Q: The target is the bacterial UPF0235 protein CBW21_02590: MKPWLSCHDGHVRLTLHVQPGAKKTEAAGEHGECLKLRLAAPPVDGKANAALLAWLADRFGVAKRDVELLSGDKSRHKVVRIACGLDAAEALDRLGFH

The starting nanobody, numbered sequentially along its chain, is: DVQLVESGGGLVQPGGSLRLSCAASGFTFDDYFMGWFRQAPGKEREFIGSIRLGSGNIFYAVSEKGRFTISRDNSKNTLYLQMNSLRPEDTAVYYCAAISRDDESYEFKYWGQGTLVTVSS

Here is the predicted structure of the unmutated complex.
């Protein structure tokens, strides 16, 4: 079981370490107990947060309103909740984590 | 200590060009993000673009529409902003900013004092 992934009651919760400034957004292994995510956005919190939430909505096939930043507005350590009924294996597949 | 010093600002006519420089010291250049911002009188600071110095990957604000180009010279620890086709609305104080790649913050931490660019007839 991954410490950064929780699937419960129609929600997926992710604990992320976000690395801005990448050419492409992609899961890039783990950073400590977080999912490491390379993010195609500048290190500017408003732009980075918007890019992250949009990317997750697209990957999980949900609307942008279904993806909520729970913490880390100005931090690279971020917690996100996604309203969806996926289990852990499905969530890992949507993230491209193998 | 990290220090950033902008230069190259001045008065330029509409349609003109100007290159700004940001001399950086106090850090290993490749371990940082750097960026350009500007602030016109009475307006909030506006993001222009940034570069991840190690990889050279650059992001531009959408509003710039290709008039501005970020580049760097690693041998001089210097970041550049080439501004072309300047307009009166580009009049602002231009700031260089930096943050360590390994910083846990998502906001630029180090700022220069700024260089004034005035675009006027």
């Amino acid at each position: 079981m991954k410490p950064w992934l929780s699937c419960h009651d129609g929600h997926v919760r992710l604990t992320l370490h976000v690395q801005p400034g990448a050419k492409k957004t992609e899961a890039a292994g783990e950073h400590g107990e977080c999912l490491k995510l390379r993010l195609a956005a500048p290190p500017v919190d408003g732009k980075a947060n918007a890019a992250l939430l949009a990317w997750l909505a697209d990957r999980f096939g949900v609307a942008k309103r279904d993806v909520e930043l729970l913490s880390g507005d100005k931090s690279r350590h971020k917690v996100v909740r996604i309203a969806c009924g996926l289990d852990a294996a499905e969530a890992l597949d949507r993230l491209g984590f193998h | 200590d990290v220090q950033l010093v902008e230069s190259g600002g001045g008065l330029v006519q509409p349609g003109g060009s100007l290159r700004l420089s940001c001399a950086a010291s106090g850090f290993t250049f490749d371990d940082y993000f750097m960026g350009w911002f500007r602030q016109a009188p009475g307006k909030e600071r506006e993001f222009i673009g940034s570069i991840r110095l190690g990889s050279g990957n650059i992001f531009y604000a959408v509003s710039e529409k290709g008039r501005f180009t970020i580049s760097r010279d690693n041998s001089k620890n210097t970041l550049y902003l080439q501004m072309n086709s300047l307009r009166p609305e580009d009049t602002a104080v231009y700031y260089c900013a930096a943050i360590s790649r390994d910083d846990e913050s998502y906001e630029f931490k180090y700022w220069g004092q700024g260089t004034l660019v005035t675009v006027s007839s």

A: All structures and binding outcomes here are computed predictions, and none has been measured.

Q: Tell me if F108I, in the binder's CDR3, compromises binding.

A: Yes, predicted binding falls sharply. F108 rests against target P43, whereas the isoleucine variant has no reliably modelled complex. A flat aromatic ring probably suits that proline better than a branched side chain does. F108 stays.

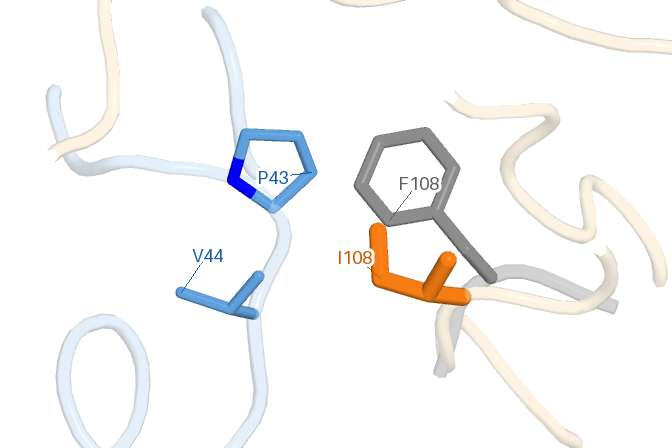
F108I beside target P43 and V44, with the old side chain gray, the new one orange and target residues blue. Each close-up shows one of several predicted models, with close polar atoms joined by dashes; some don't hold up in repeat predictions, and the text doesn't count them.

Q: Following F33V, S100K and R101D, how does the binder compare with the running best?

A: It is predicted to bind far worse, so the starting design stands. F33 in CDR1 packs against target P20 and P43, while the backbones of binder S100 and R101 hydrogen-bond to target R76. The variant cannot be placed with confidence, and no single replacement can be blamed.

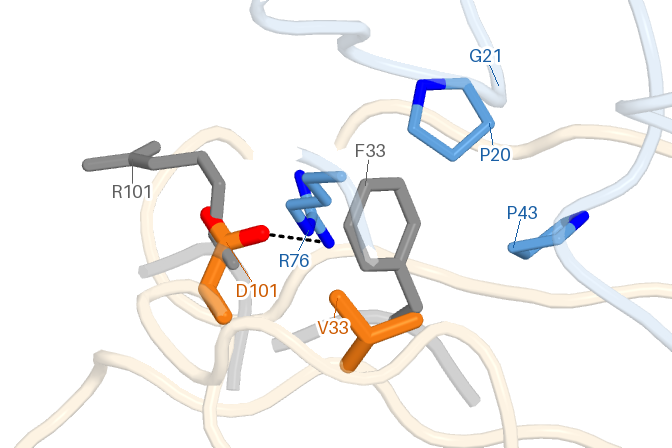
F33V and R101D with target P20, G21, P43 and R76.

Q: Does R52N, in CDR2, leave binding unchanged?

A: No, predicted binding goes up, and N52 is carried forward. Arginine only grazes target P20 and G21, and asparagine only grazes G21, so the contacts don't explain the gain. Removing a long, positive side chain near a lysine-bearing target loop may help.

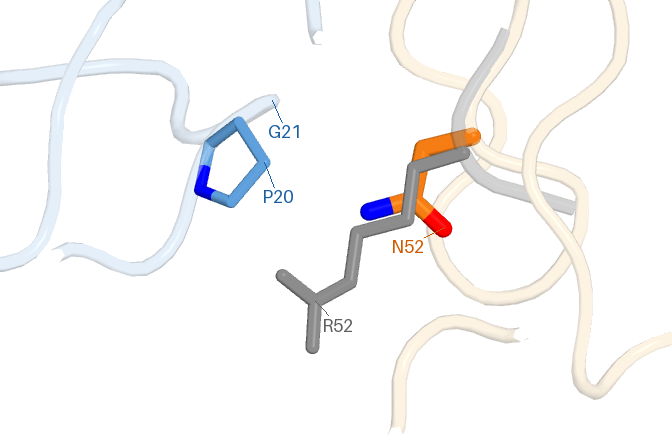
R52N beside target P20 and G21.

Q: Tell me if N52S, N57E and Y106R together compromise binding.

A: Yes, severely in the prediction, and none is kept. In the running best, N57 hydrogen-bonds to the backbone of target G21 and A22, and Y106 nestles among target residues including P20, A48, K74 and R76. No trustworthy arrangement emerges for the variant. Arginine may be unwelcome among those positive neighbours, but its effect isn't isolated.

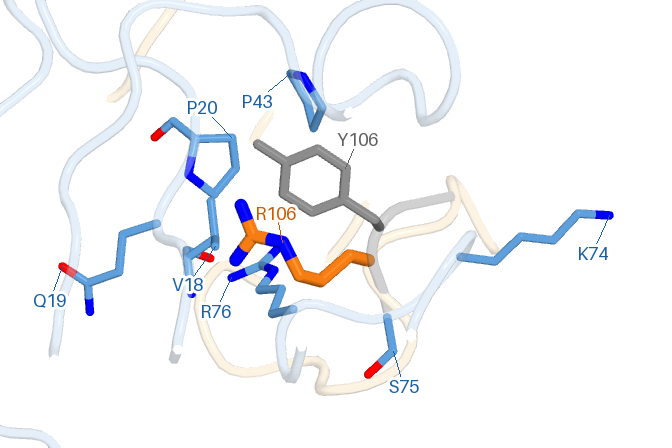
Y106R, laid onto the earlier design's pose, with target P20, P43, K74 and R76.

Q: With E107S in CDR3, how does binding compare with the running best?

A: It is predicted to be better, and this variant takes over. E107 forms a salt bridge with target K74 but also sits close to the negative target D45. Serine gives up the bridge and hydrogen-bonds to D45. Turning that repulsion into a bond apparently outweighs the loss.

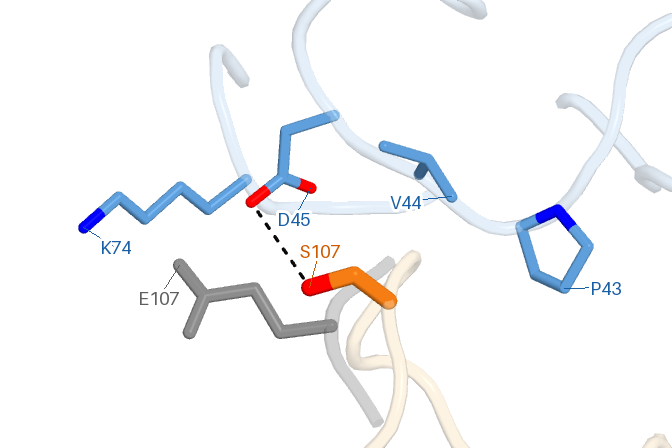
E107S with target P43, V44, D45 and K74.

Q: Does combining F33L, R101E and Y106L leave binding unchanged?

A: No, computed binding improves, and all three are carried forward. L33 keeps contact with target P43 but lets go of P20. The backbone of E101 bonds to target Q19 as well as R76. L106 leaves the target prolines that tyrosine touches and lies against target A48, K74, S75 and K78.

Elsewhere, binder N52 and F108 gain hydrogen bonds to the target backbone at G21 and P43, respectively. Smaller side chains may let the loops settle, and glutamate may suit this positive surface, but the credit belongs to the set.

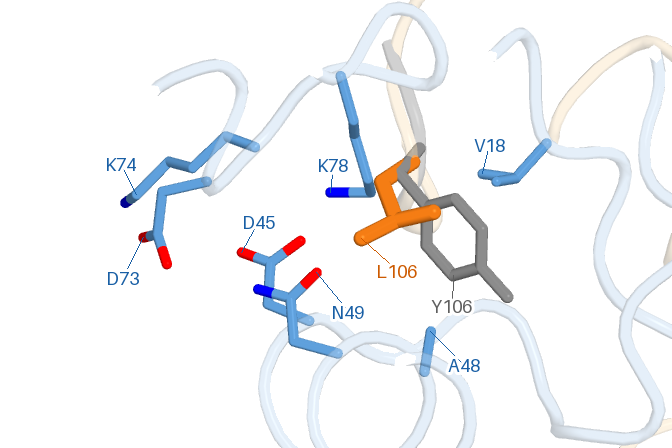
Y106L among target D45, A48, K74 and K78.

Q: Tell me if S50F, in CDR2, compromises binding.

A: Yes, modelled binding is much weaker, so S50 stays. Serine just brushes target P42 and P43, while phenylalanine presses against both and G21. Meanwhile binder N52 loses its packing with target G21, and binder F59 with target P42. The ring seems to crowd out neighbours that already fit.

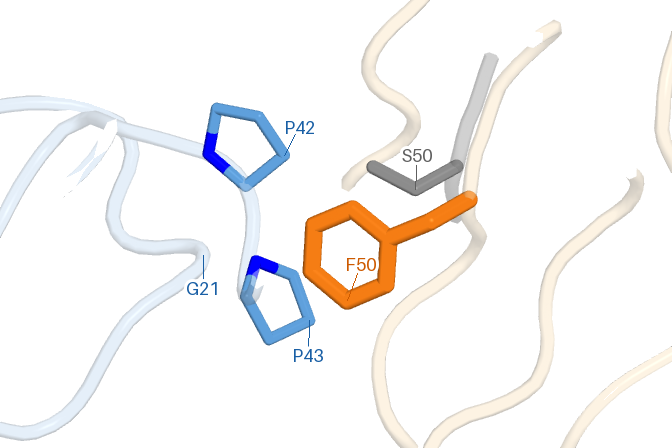
S50F beside target G21, P42 and P43.

Q: Following S105I in CDR3, how does the binder compare with the running best?

A: It is expected to bind comparably, and S105 is retained. Serine's backbone bonds to target R76, whereas isoleucine only skims target K74. The hydrogen bonds from binder E101 to target R76 and from binder E104 to target H17 also disappear, suggesting that some of these polar contacts are dispensable.

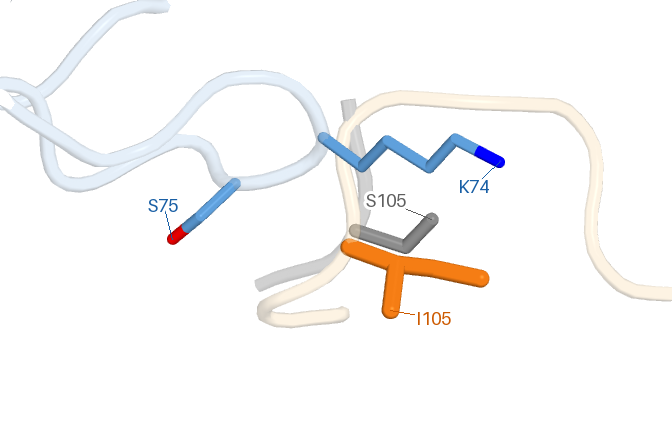
S105I beside target K74 and S75.

Q: Does L106K leave binding unchanged?

A: No, predicted binding drops steeply, and lysine is rejected. L106 touches target K74 and K78, so the replacement would put a positive charge beside two others. Repulsion is a likely cause, though there is no dependable structure of the variant to inspect.

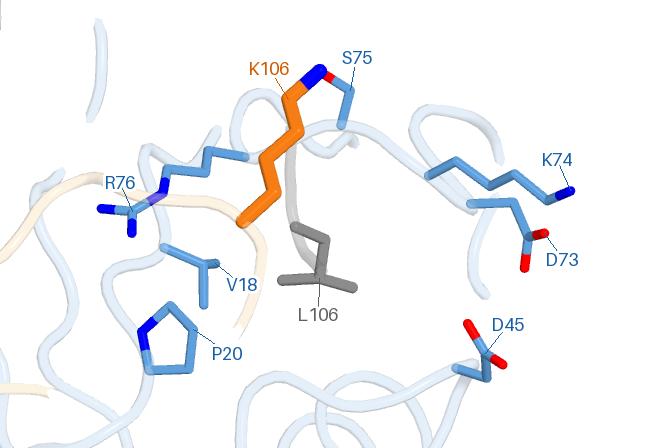
L106K with target D45, D73, K74 and R76.

Q: Tell me if L106A compromises binding.

A: No, predicted binding is about the same, and the running best keeps leucine. Alanine loses the packing against target A48 and K78 but still touches K74 and S75, and preserves the backbone-to-backbone bond with K74. Leucine's extra hydrophobic bulk appears to add little.

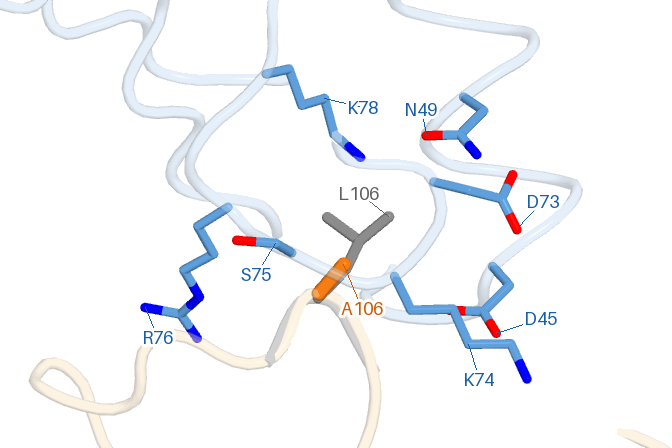
L106A with target K74, S75, R76 and K78.

Q: After N52H, N57P and S107M, how does binding compare with the running best?

A: It is computed to be far worse, and the set is dropped. N52 and N57 hydrogen-bond to the target's G21–A22 backbone, and S107 to target D45. The new side chains all touch the target but make none of those bonds, and binder F108 loses its backbone bond to target P43. Packing seems a poor substitute here, though the individual costs are unknown.

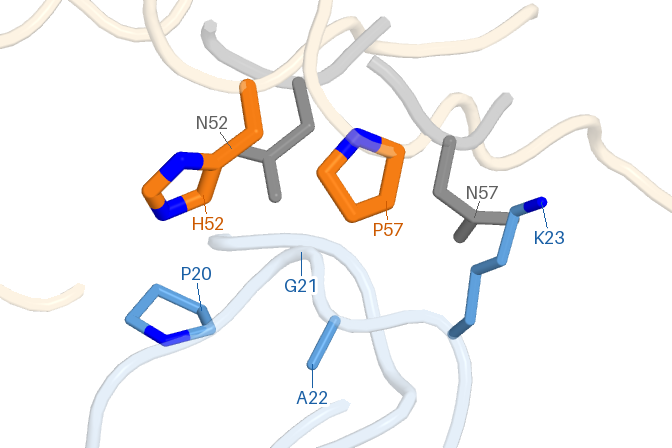
N57P and N52H along target P20, G21, A22 and K23.

Q: Does S100Y, in CDR3, leave binding unchanged?

A: Yes, it is essentially unchanged in the prediction, and S100 remains. Either residue bonds to target R76 through its backbone, and the tyrosine ring picks up no target contact. That probably explains why so much added bulk is tolerated.

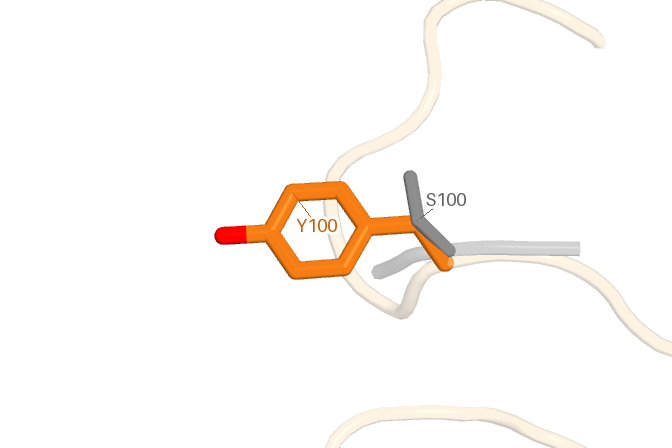
S100Y, with no target residue close enough to be drawn.

Q: Tell me if restoring tyrosine with L106Y compromises binding.

A: Yes, the predicted loss is large, so tyrosine is not taken back. It reaches more of the target than leucine, adding V18, P20, D45 and R76, but the backbone bond to target K74 goes, as does some packing by binder N52 and S107. Tyrosine makes that bond in earlier designs, so its bulk may fit poorly with the loops as they now sit.

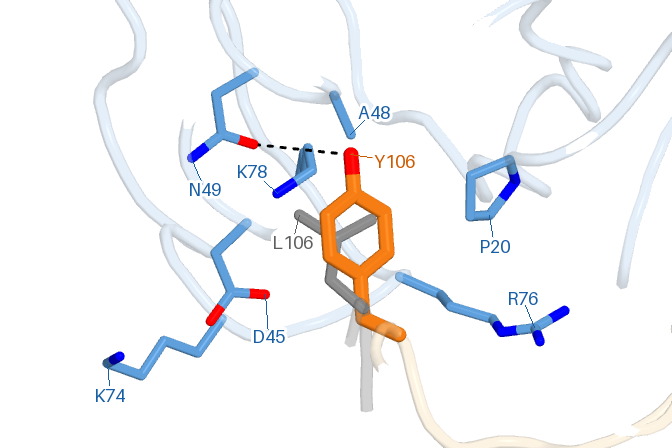
L106Y among target P20, D45, A48, K74, R76 and K78.

Q: Following L33F, how does the binder compare with the running best?

A: It is predicted to bind worse, so L33 stays. Phenylalanine touches target P20 as well as P43, but hydrogen bonds from binder N57 to target G21 and from binder F108 to target P43 are lost. Tested alone, this position favors leucine, perhaps because it lets neighbouring loops approach the target backbone.

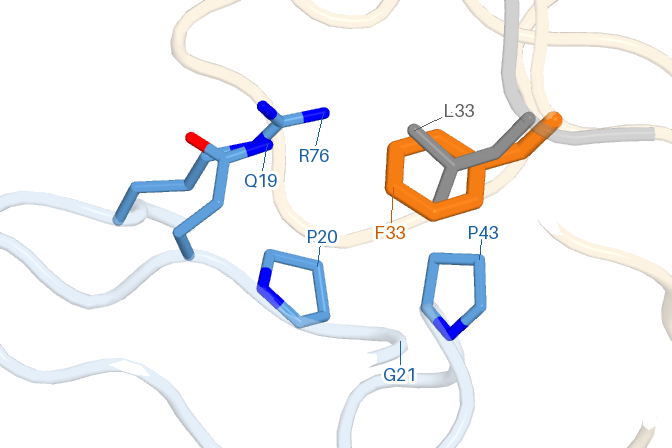
L33F with target Q19, P20, G21 and P43.

Q: Do N57W, E101T and E104H together leave binding unchanged?

A: No, modelled binding goes down a long way, and none is kept. W57 lies against target A22 and K23 without asparagine's hydrogen bonds. T101 keeps the backbone bonds of E101 and adds one to target H17, while H104 trades its H17 bond for a backbone bond to target S75. Losing the asparagine and two negative charges could each contribute.

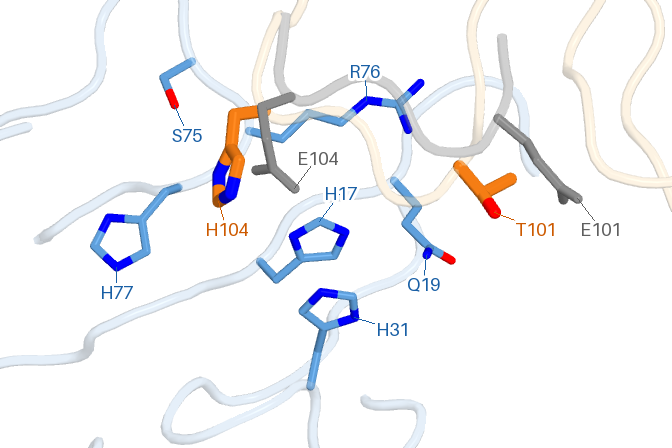
E104H and E101T with target H17, Q19, S75 and R76.

Q: Tell me if E104Y on its own compromises binding.

A: Yes, predicted binding is greatly weakened, so E104 stays. Tyrosine keeps the backbone bond to target R76 and leans on target S75 and H77, but loses the bond to H17. That bond also vanishes in variants that fare no worse, so likelier causes are the lost negative charge or a shifted CDR3: binder F108 also loses its backbone bond to target P43.

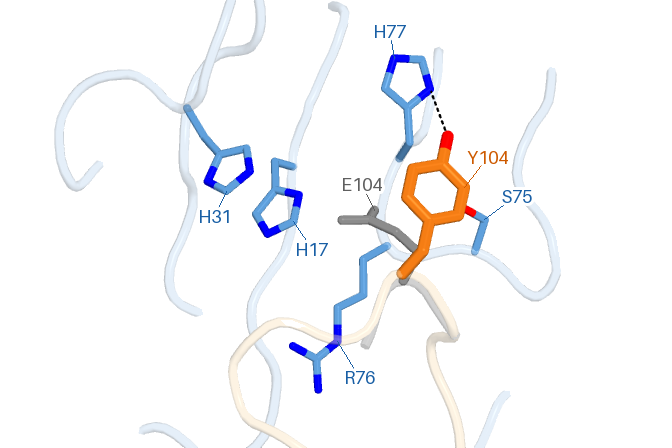
E104Y with target H17, S75, R76 and H77.

Q: With L106D, how does binding compare with the running best?

A: It is predicted to be better, and this becomes the running best. Aspartate keeps leucine's contacts with target A48 and K74, including the backbone bond, and forms a salt bridge with target K78. A compact, negative side chain seems to suit this spot, consistent with alanine being tolerated and lysine and tyrosine faring badly.

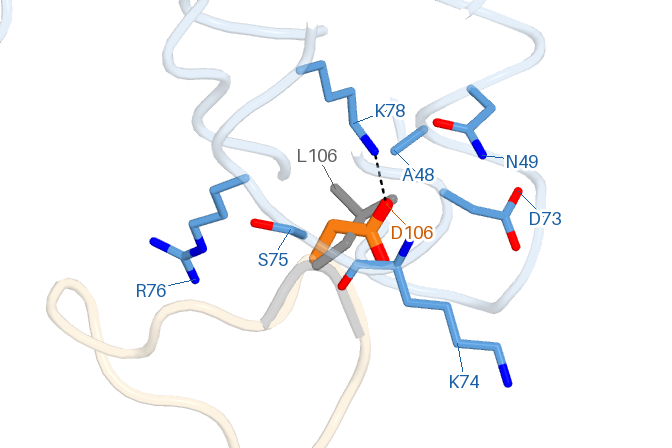
L106D among target A48, K74, S75 and K78.

Q: Does the combination of N52Y, D106Q and F108W leave binding unchanged?

A: No, computed binding falls heavily, and the running best stands. Q106 has only a hydrogen bond to target K78 in place of the salt bridge. Y52 bonds to target P20 instead of G21, and W108 holds target P43 but loses V44. Binder N57 also loses its bonds to target G21 and A22. Any of these changes could share in the damage.

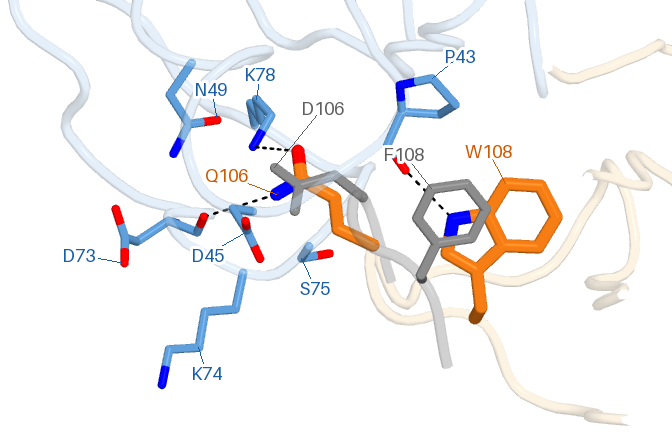
D106Q and F108W with target P43, D73, K74 and K78.

Q: Tell me if E104K compromises binding.

A: Yes, it is expected to be far weaker, and E104 is kept. Both residues make the same backbone bond to target R76, so direct contacts offer no explanation. Reversing the charge near a positive stretch of the target plausibly hurts, which fits the poor results of the other variants that remove this glutamate.

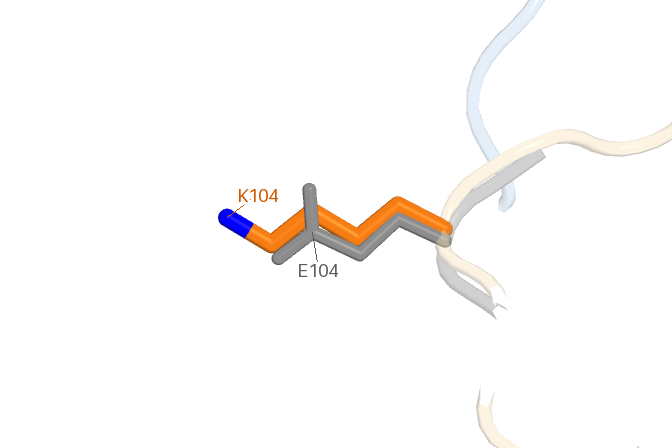
E104K, with no target residue near enough to be shown.

Q: Which design comes out best overall?

A: The one carrying F33L, R52N, R101E, Y106D and E107S, which is predicted to bind far better than the start and has a confidently modelled interface: DVQLVESGGGLVQPGGSLRLSCAASGFTFDDYLMGWFRQAPGKEREFIGSINLGSGNIFYAVSEKGRFTISRDNSKNTLYLQMNSLRPEDTAVYYCAAISEDDESDSFKYWGQGTLVTVSS

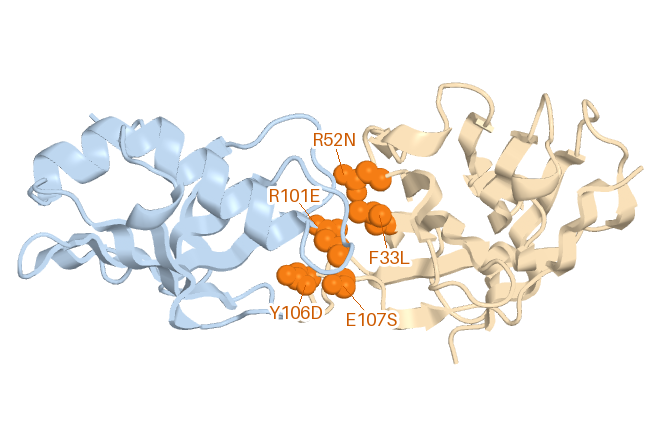
The whole final complex, with the target pale blue, the binder pale orange and side chains that differ from the start as orange spheres.

Q: What does this target want from a binder?

A: The predictions favor an acidic CDR3 along the target's positive K74–K78 stretch. Binder D106 pairs with target K78, and glutamate is preferred at binder position 104. Binder residues 100, 101 and 103 to 105 hold target R76 through their backbones, with some freedom of side chain at 100 and 105.

Over the target's A40–V44 loop, they favor hydrophobic cover, with phenylalanine at binder position 108 and leucine at 33. Binder F37, F47, F59 and I99 also pack there, though no variant tests them. Small polar side chains do best at binder positions 52 and 57, where asparagines bond to the target's G21–A22 backbone, and at 107, where serine replaces a charge that faces target D45. The evidence for 57 comes only from combined replacements.

The predictions argue against positive charge at binder positions 104 and 106, and against aromatic bulk at 33, 50, 104 and 106. Those rings gain contacts of their own, but other parts of the interface lose theirs, and predicted binding suffers.